Engineer: What surface does the binder cover on this target, a bAvd-like domain-containing protein from the Patescibacteria group?

The target is: MRFPRLSRYTLGARIDGLFVETIELLLLAGYASKDQKASIVARASTKLDVLKFFLQIAWEIKCLDNSVYARIATPLVEVGRMLGGWRKQLQTTAPPTDAGGAMR

The starting 92-residue minibinder is: QEEQFNETFSRLRKILIKKKIFKTILFIKKAEPEKKKKKKKKKKKEEEEEEEIEEALKKLMEEEMEFAKKYSDFSPGEFAILKKLLELAIAV

The predicted pose of the binder on its target:
């Protein structure tokens, strides 16, 4: 059984895709109803964790400069913490009133 | 509202694609052979151009985010999360 090889360009494309996908989910959450936001934000949080993992791998195998990684890694961890706070708010916040014309 | 989401996301994606193209072009220029000569002035100019391009892309992103804010249900904290992630996507 062989493990798939991860090339430098394939890793970069995956990282770019994870950024785009996470941004898509966060933007979608802004348009979603409150009961839908929680699941969308959870999916975004998971995708962000995968993104952080691939960025660390890229740095460890020298595909990403120390200066670039240092500039990105700490703020990205902060984004993760802010997402965690958002998820907690969605569990305890009263539903929004009729700001978006809430229909079921 | 789905149409407004799709339009905003499409525009943000295009900004990130433009960033990738510019970074690739700059990488190719930096990989050119350096035999000798006065490269210090060109290197400093290239760094200034990169900073200008990154700032211009960040401004375009902020304009798209402000328009999206009108049609979405973001709280200020939620908006800040999305904005920060976009800024990091441009910086990479």

Analyst: It covers a largely hydrophobic helical face, including target F19, I23, L27, Y31, I72 and W86. The binder meets it mainly with helix 1, helix 3 and the loop before helix 3. All structures and binding effects here are computed predictions, not measurements.

Engineer: Do the binder mutations F5->I and E78->A bring stronger binding than the starting design has?

Analyst: No, predicted binding weakens, so the start remains our baseline. In helix 1, F5 lies against target L27, L28 and Y31, while isoleucine reaches only Y31. In helix 3, alanine gives up binder E78's salt bridge to target K37 and hydrogen bond to target W86. Either loss could matter.

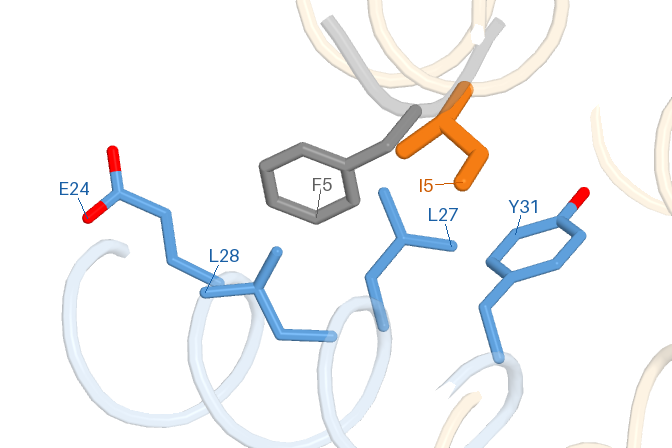
F5->I, with the old side chain gray, the new one orange, and target E24, L27, L28 and Y31 blue. Each close-up shows one of several predicted models, with close polar atoms joined by dashes; only those that persist from model to model count as bonds in the text.

Engineer: Would a variant with I28->E and I81->M lose grip on the target?

Analyst: No, its predicted grip tightens, and it becomes the baseline. In helix 3, methionine keeps isoleucine's contacts with target M82, L83 and W86 and adds L26, plausibly because it is longer and more flexible. Position 28 in helix 1 has no steady target contact before or after, though its contribution cannot be excluded.

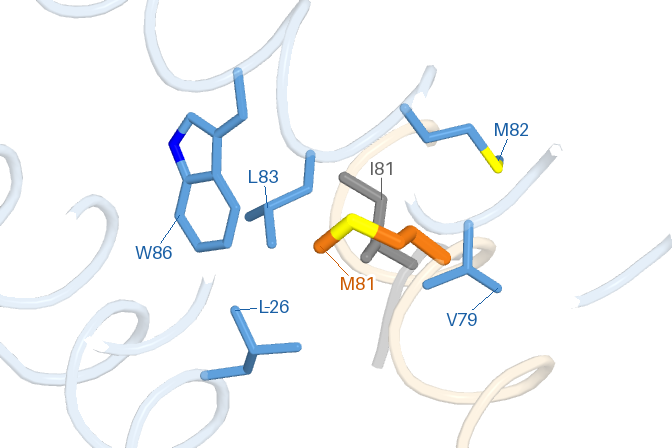
I81->M beside target L26, V79, M82, L83 and W86.

Engineer: With L85->F and L88->W, is binding increased, decreased or unchanged?

Analyst: Greatly decreased, by prediction. In helix 3, L85 sits against target F19, T22 and I23, and L88 against target F19, I72, P75 and L76. Large rings may crowd these sites, but the variant has no reliable bound model to show it.

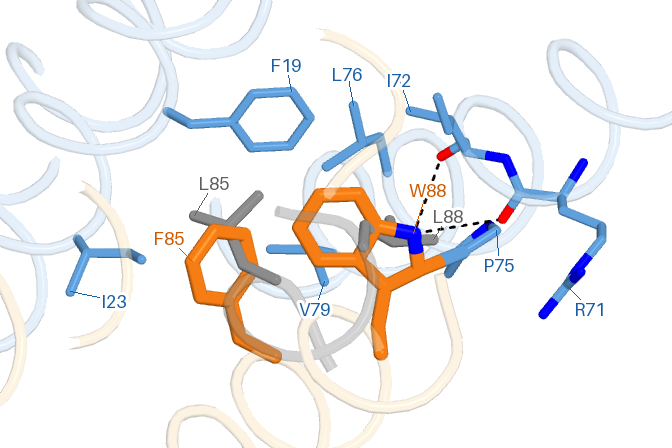
L85->F and L88->W near target F19, I23, I72, P75 and L76.

Engineer: Do R13->K, E78->Q, K84->L and L88->A strengthen binding?

Analyst: No, predicted binding roughly matches the baseline, which stays. Binder K13 rests on target V20, which arginine only grazes, while binder Q78 loses the hydrogen bond to target W86. Binder L84 forfeits a salt bridge to target E78 but picks up target P75, which the shortened residue 88 releases. Gains and losses may cancel.

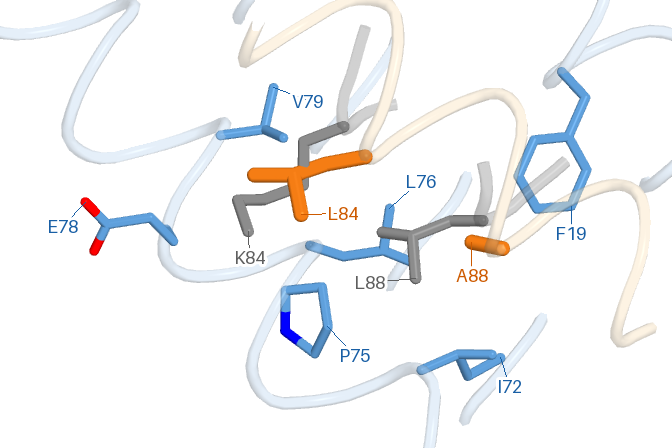
L88->A and K84->L with target F19, I72, P75, L76, E78 and V79.

Engineer: Would A91->R with V92->F loosen the grip?

Analyst: No, the grip is predicted to tighten, and both join the baseline. At the binder's tip, valine touches target F19, L55 and I72; phenylalanine keeps those and adds I15, D16 and L64. Binder position 91 only brushes the target either way. The ring filling a mostly hydrophobic pocket is the likelier explanation, although the mutations are not separated.

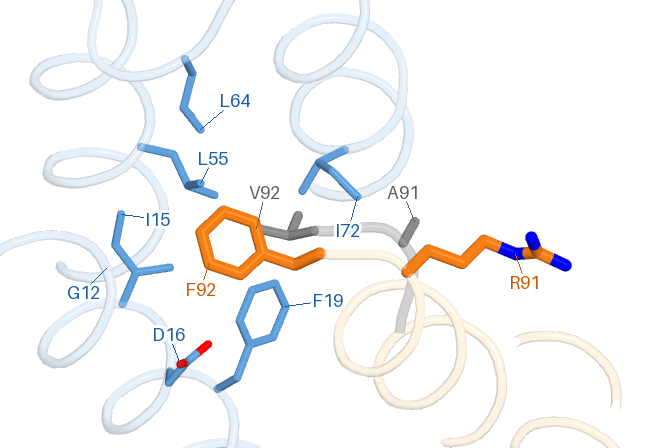
V92->F and A91->R with target I15, D16, F19, L55, L64 and I72.

Engineer: Does combining L12->I, F74->V, E78->T and L86->Y leave binding increased, decreased or unchanged?

Analyst: Predicted binding decreases sharply, with no trustworthy placement. In the baseline, loop residue F74 covers target L26, L27 and G30, binder E78 hydrogen-bonds to target W86, binder L86 meets target I23, and binder L12 skims target L27. Valine might leave a gap, or tyrosine might crowd its neighbors.

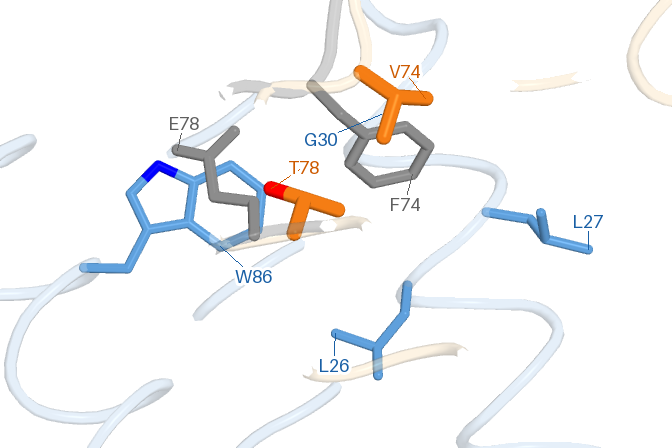
F74->V and E78->T beside target L26, L27, G30 and W86.

Engineer: Do F5->M, E78->Q, L82->V and L85->V give stronger binding?

Analyst: No, modelled binding weakens greatly. Binder position 5 loses target L27, and position 78 its hydrogen bond to target W86. In helix 3, V82 lets go of target I23, while V85 trades target T22 for L26 and V79. Valine is shorter than leucine and less suited to helices, which may contribute.

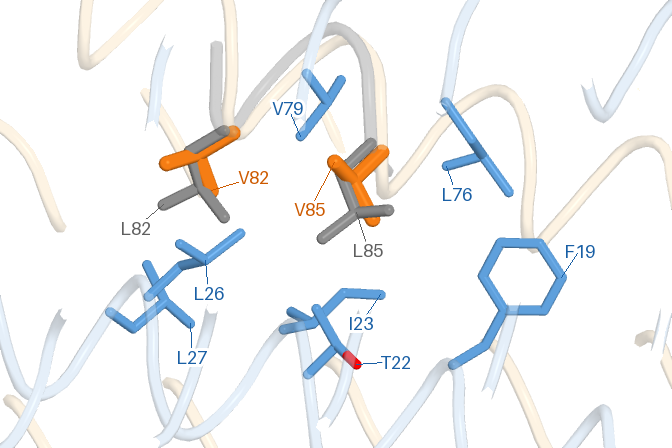
L85->V and L82->V among target F19, T22, I23, L26, L27 and V79.

Engineer: If a variant carried Q4->E and L85->Y, would it lose grip?

Analyst: Yes, its predicted grip loosens greatly, and the bound arrangement is uncertain. Binder Q4 only grazes target Y31, whereas binder L85 nestles against target F19, T22 and I23. Fitting a larger ring and a polar hydroxyl there seems the likelier difficulty.

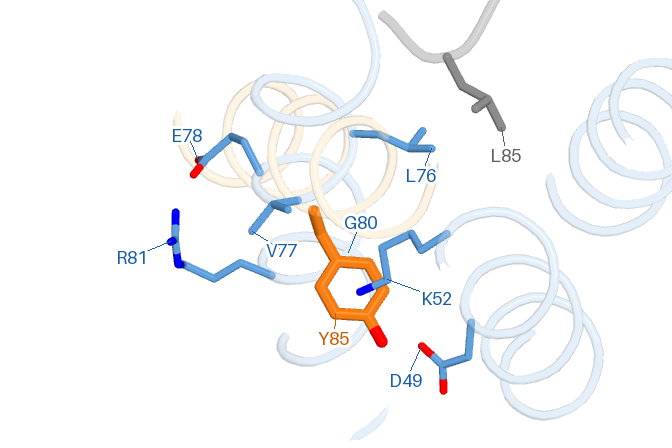
L85->Y, laid onto the earlier design's pose, with target D49, K52, L76, V77, E78, G80 and R81.

Engineer: How would you classify the effect of D73->Y and F74->W on binding?

Analyst: As a large computed decrease. In the binder's loop, Y73 keeps the backbone hydrogen bond to target G30 and adds contacts with Y31 and K37. Binder W74 retains target L27 and G30 but loses L26. Tryptophan may fit less well, though these contacts hardly explain so large a drop.

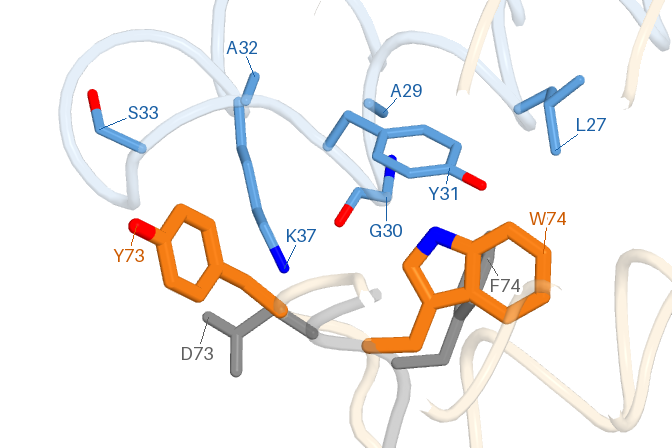
F74->W and D73->Y near target L27, G30, Y31 and K37.

Engineer: Do F5->Y, F74->G, A89->L and F92->A bring stronger binding than the baseline has?

Analyst: No, expected binding weakens severely, and no dependable complex emerges. Glycine and alanine remove the rings lying on target L26 and L27 and in the pocket by target L55. Meanwhile, binder position 89 gains bulk beside target F19, and position 5 a hydroxyl near target Y31. The lost rings are plausible causes.

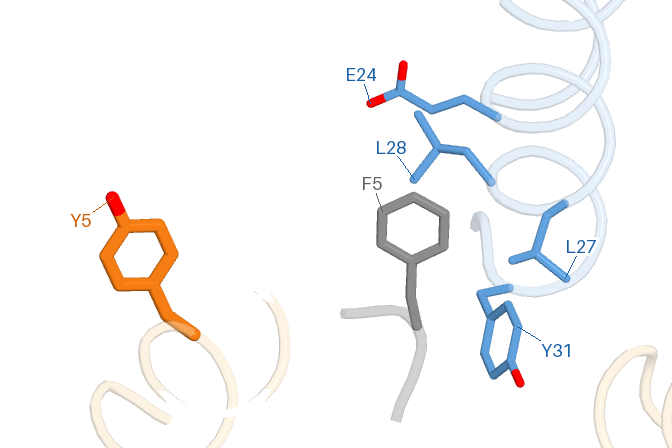
F5->Y, laid onto the earlier design's pose, with target E24, L27, L28 and Y31.

Engineer: Would F5->W and F9->Y cost the binder some grip?

Analyst: Yes, its grip loosens sharply in the prediction. In helix 1, W5 keeps target L28 and Y31 but loses L27, as isoleucine and methionine do. Binder Y9 gains a hydrogen bond to target E24 but leaves V20. The new bond may not repay the altered hydrophobic packing.

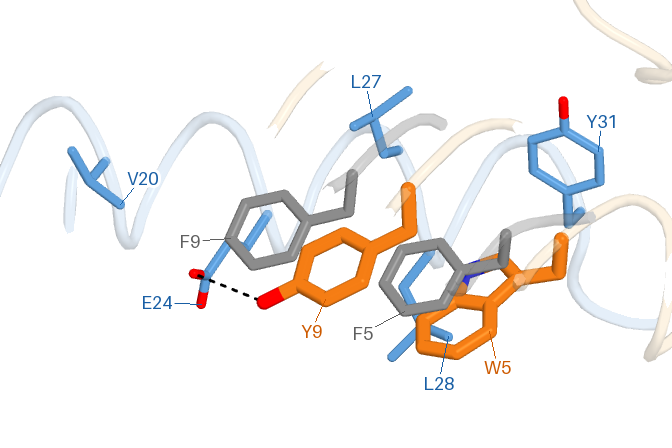
F5->W and F9->Y with target V20, E24, L27, L28 and Y31.

Engineer: Is binding increased, decreased or unchanged by K19->R, L86->K, L88->N and F92->D?

Analyst: Predicted binding decreases steeply, and the variant cannot be placed reliably. Arginine could preserve binder K19's salt bridge to target D16. The other mutations put charged or polar groups where hydrophobic side chains meet target I23, L76 and F19, and burying such groups is probably costly.

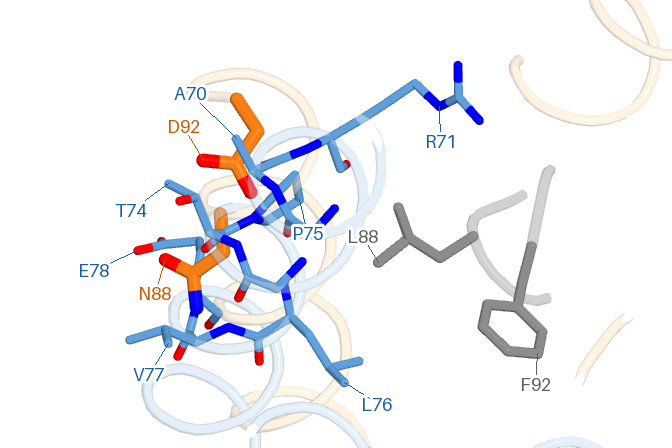
F92->D and L88->N, laid onto the earlier design's pose, with target Y69, R71, P75 and L76.

Engineer: Do F9->L, L16->M, M81->F and F92->L strengthen binding?

Analyst: No, predicted binding is far weaker, and how the variant sits is unclear. In the baseline, binder F9 lies on target V20 and E24, binder L16 grazes target V20 and I23, binder M81 meets target L26, M82, L83 and W86, and binder F92 fills the pocket by target L55. The leucines may underfill their sites, or a rigid ring at 81 may fit poorly.

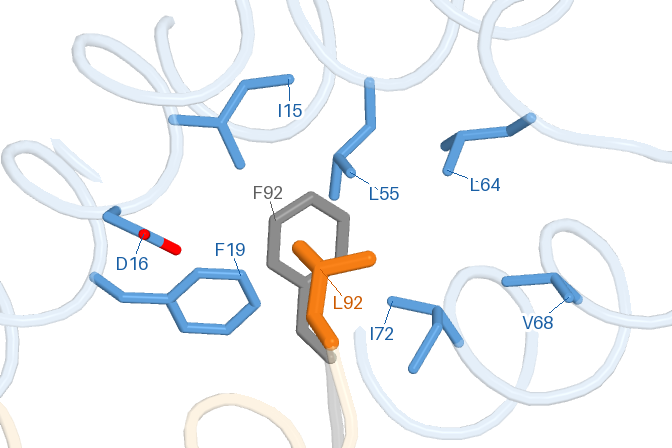
F92->L with target I15, D16, F19, L55, L64, V68 and I72.

Engineer: Would the Q1->D, A68->G variant lose grip?

Analyst: Yes, its predicted grip is far looser, with no convincing bound model. Both original residues merely brush target Y31, so contacts do not explain this. Glycine might destabilize binder helix 2.

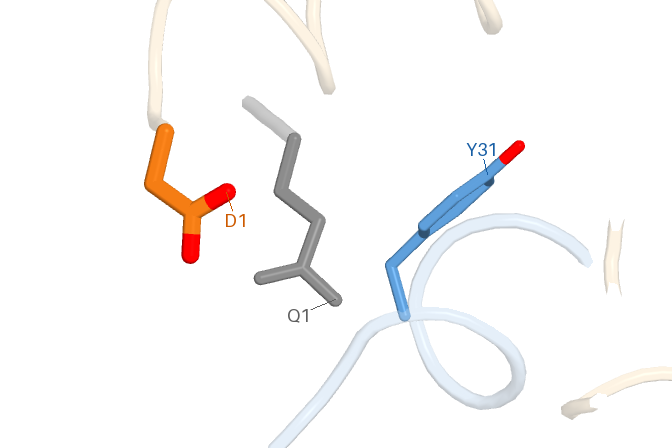
Q1->D beside target Y31.

Engineer: How do you classify L12->F, K20->E, A68->L and L86->I together?

Analyst: As greatly decreasing predicted binding. In helix 1, E20 puts a negative charge near target D16, which lysine only skims, so repulsion is plausible. Binder F12 and L68 make fuller contact with target L27 and Y31 respectively, and binder I86 keeps target I23. Elsewhere, binder L82 loses target I23. No single cause is isolated.

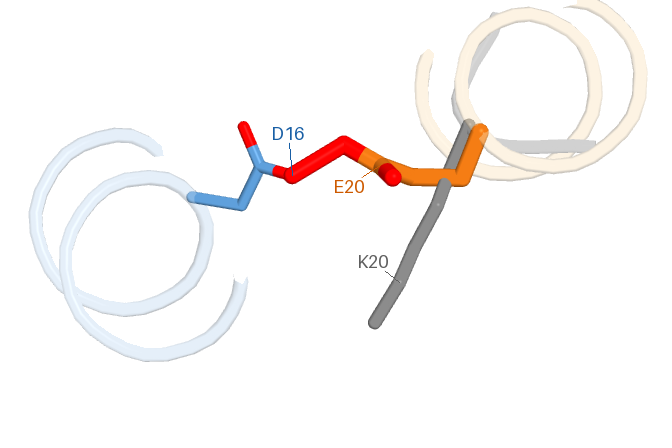
K20->E beside target D16.

Engineer: Do T8->M, K30->F, G77->D and L88->A bring stronger binding?

Analyst: Yes, stronger binding is predicted, and this variant becomes the baseline. In helix 1, M8 keeps target L27 and replaces a hydrogen bond to Y31 with packing, while position 30 has no steady contact either way. In helix 3, D77 settles against target M82, which glycine scarcely reaches, and A88 exchanges target P75 for F19. Methionine may suit its hydrophobic patch, but the credit belongs to the set; L88->A also appears in the variant that changes little.

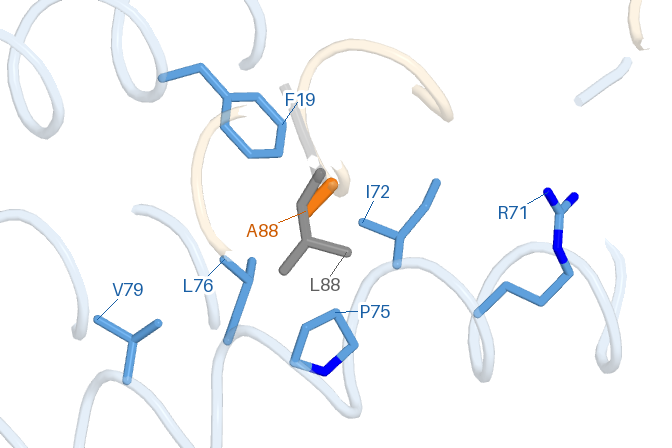
L88->A with target F19, R71, I72, P75, L76 and V79.

Engineer: Which design is best overall?

Analyst: That one, predicted to bind far better than the start. It carries T8->M, I28->E, K30->F, G77->D, I81->M, L88->A, A91->R and V92->F.

Its sequence is: QEEQFNEMFSRLRKILIKKKIFKTILFEKFAEPEKKKKKKKKKKKEEEEEEEIEEALKKLMEEEMEFAKKYSDFSPDEFAMLKKLLEAAIRF

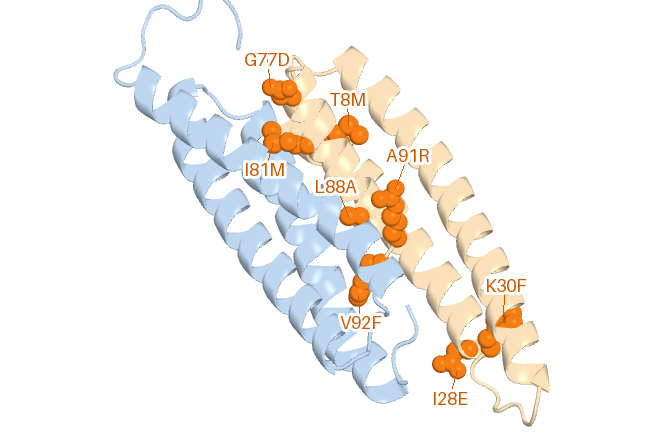
The final complex, with the target pale blue, the binder pale orange, and side chains that differ from the start as orange spheres.

Engineer: What does this target want from a binder?

Analyst: The predictions favor closely fitted hydrophobic side chains, though every variant combines mutations, so individual preferences are inferences. On the binder, they favor phenylalanine at 5, 9 and 74 and methionine at 8, covering the target from V20 to Y31. Along helix 3, they favor methionine at 81 against target W86, leucines at 82, 85 and 86 around target I23 and L27, and small alanines at 88 and 89 beside target F19. Phenylalanine at 92 fills the pocket lined by target I15, L55 and L64.

They disfavor resizing those phenylalanines, putting rings or valine at binder position 85, burying charges in the hydrophobic face, and placing an acid near target D16, where binder K19 supplies a complementary positive charge.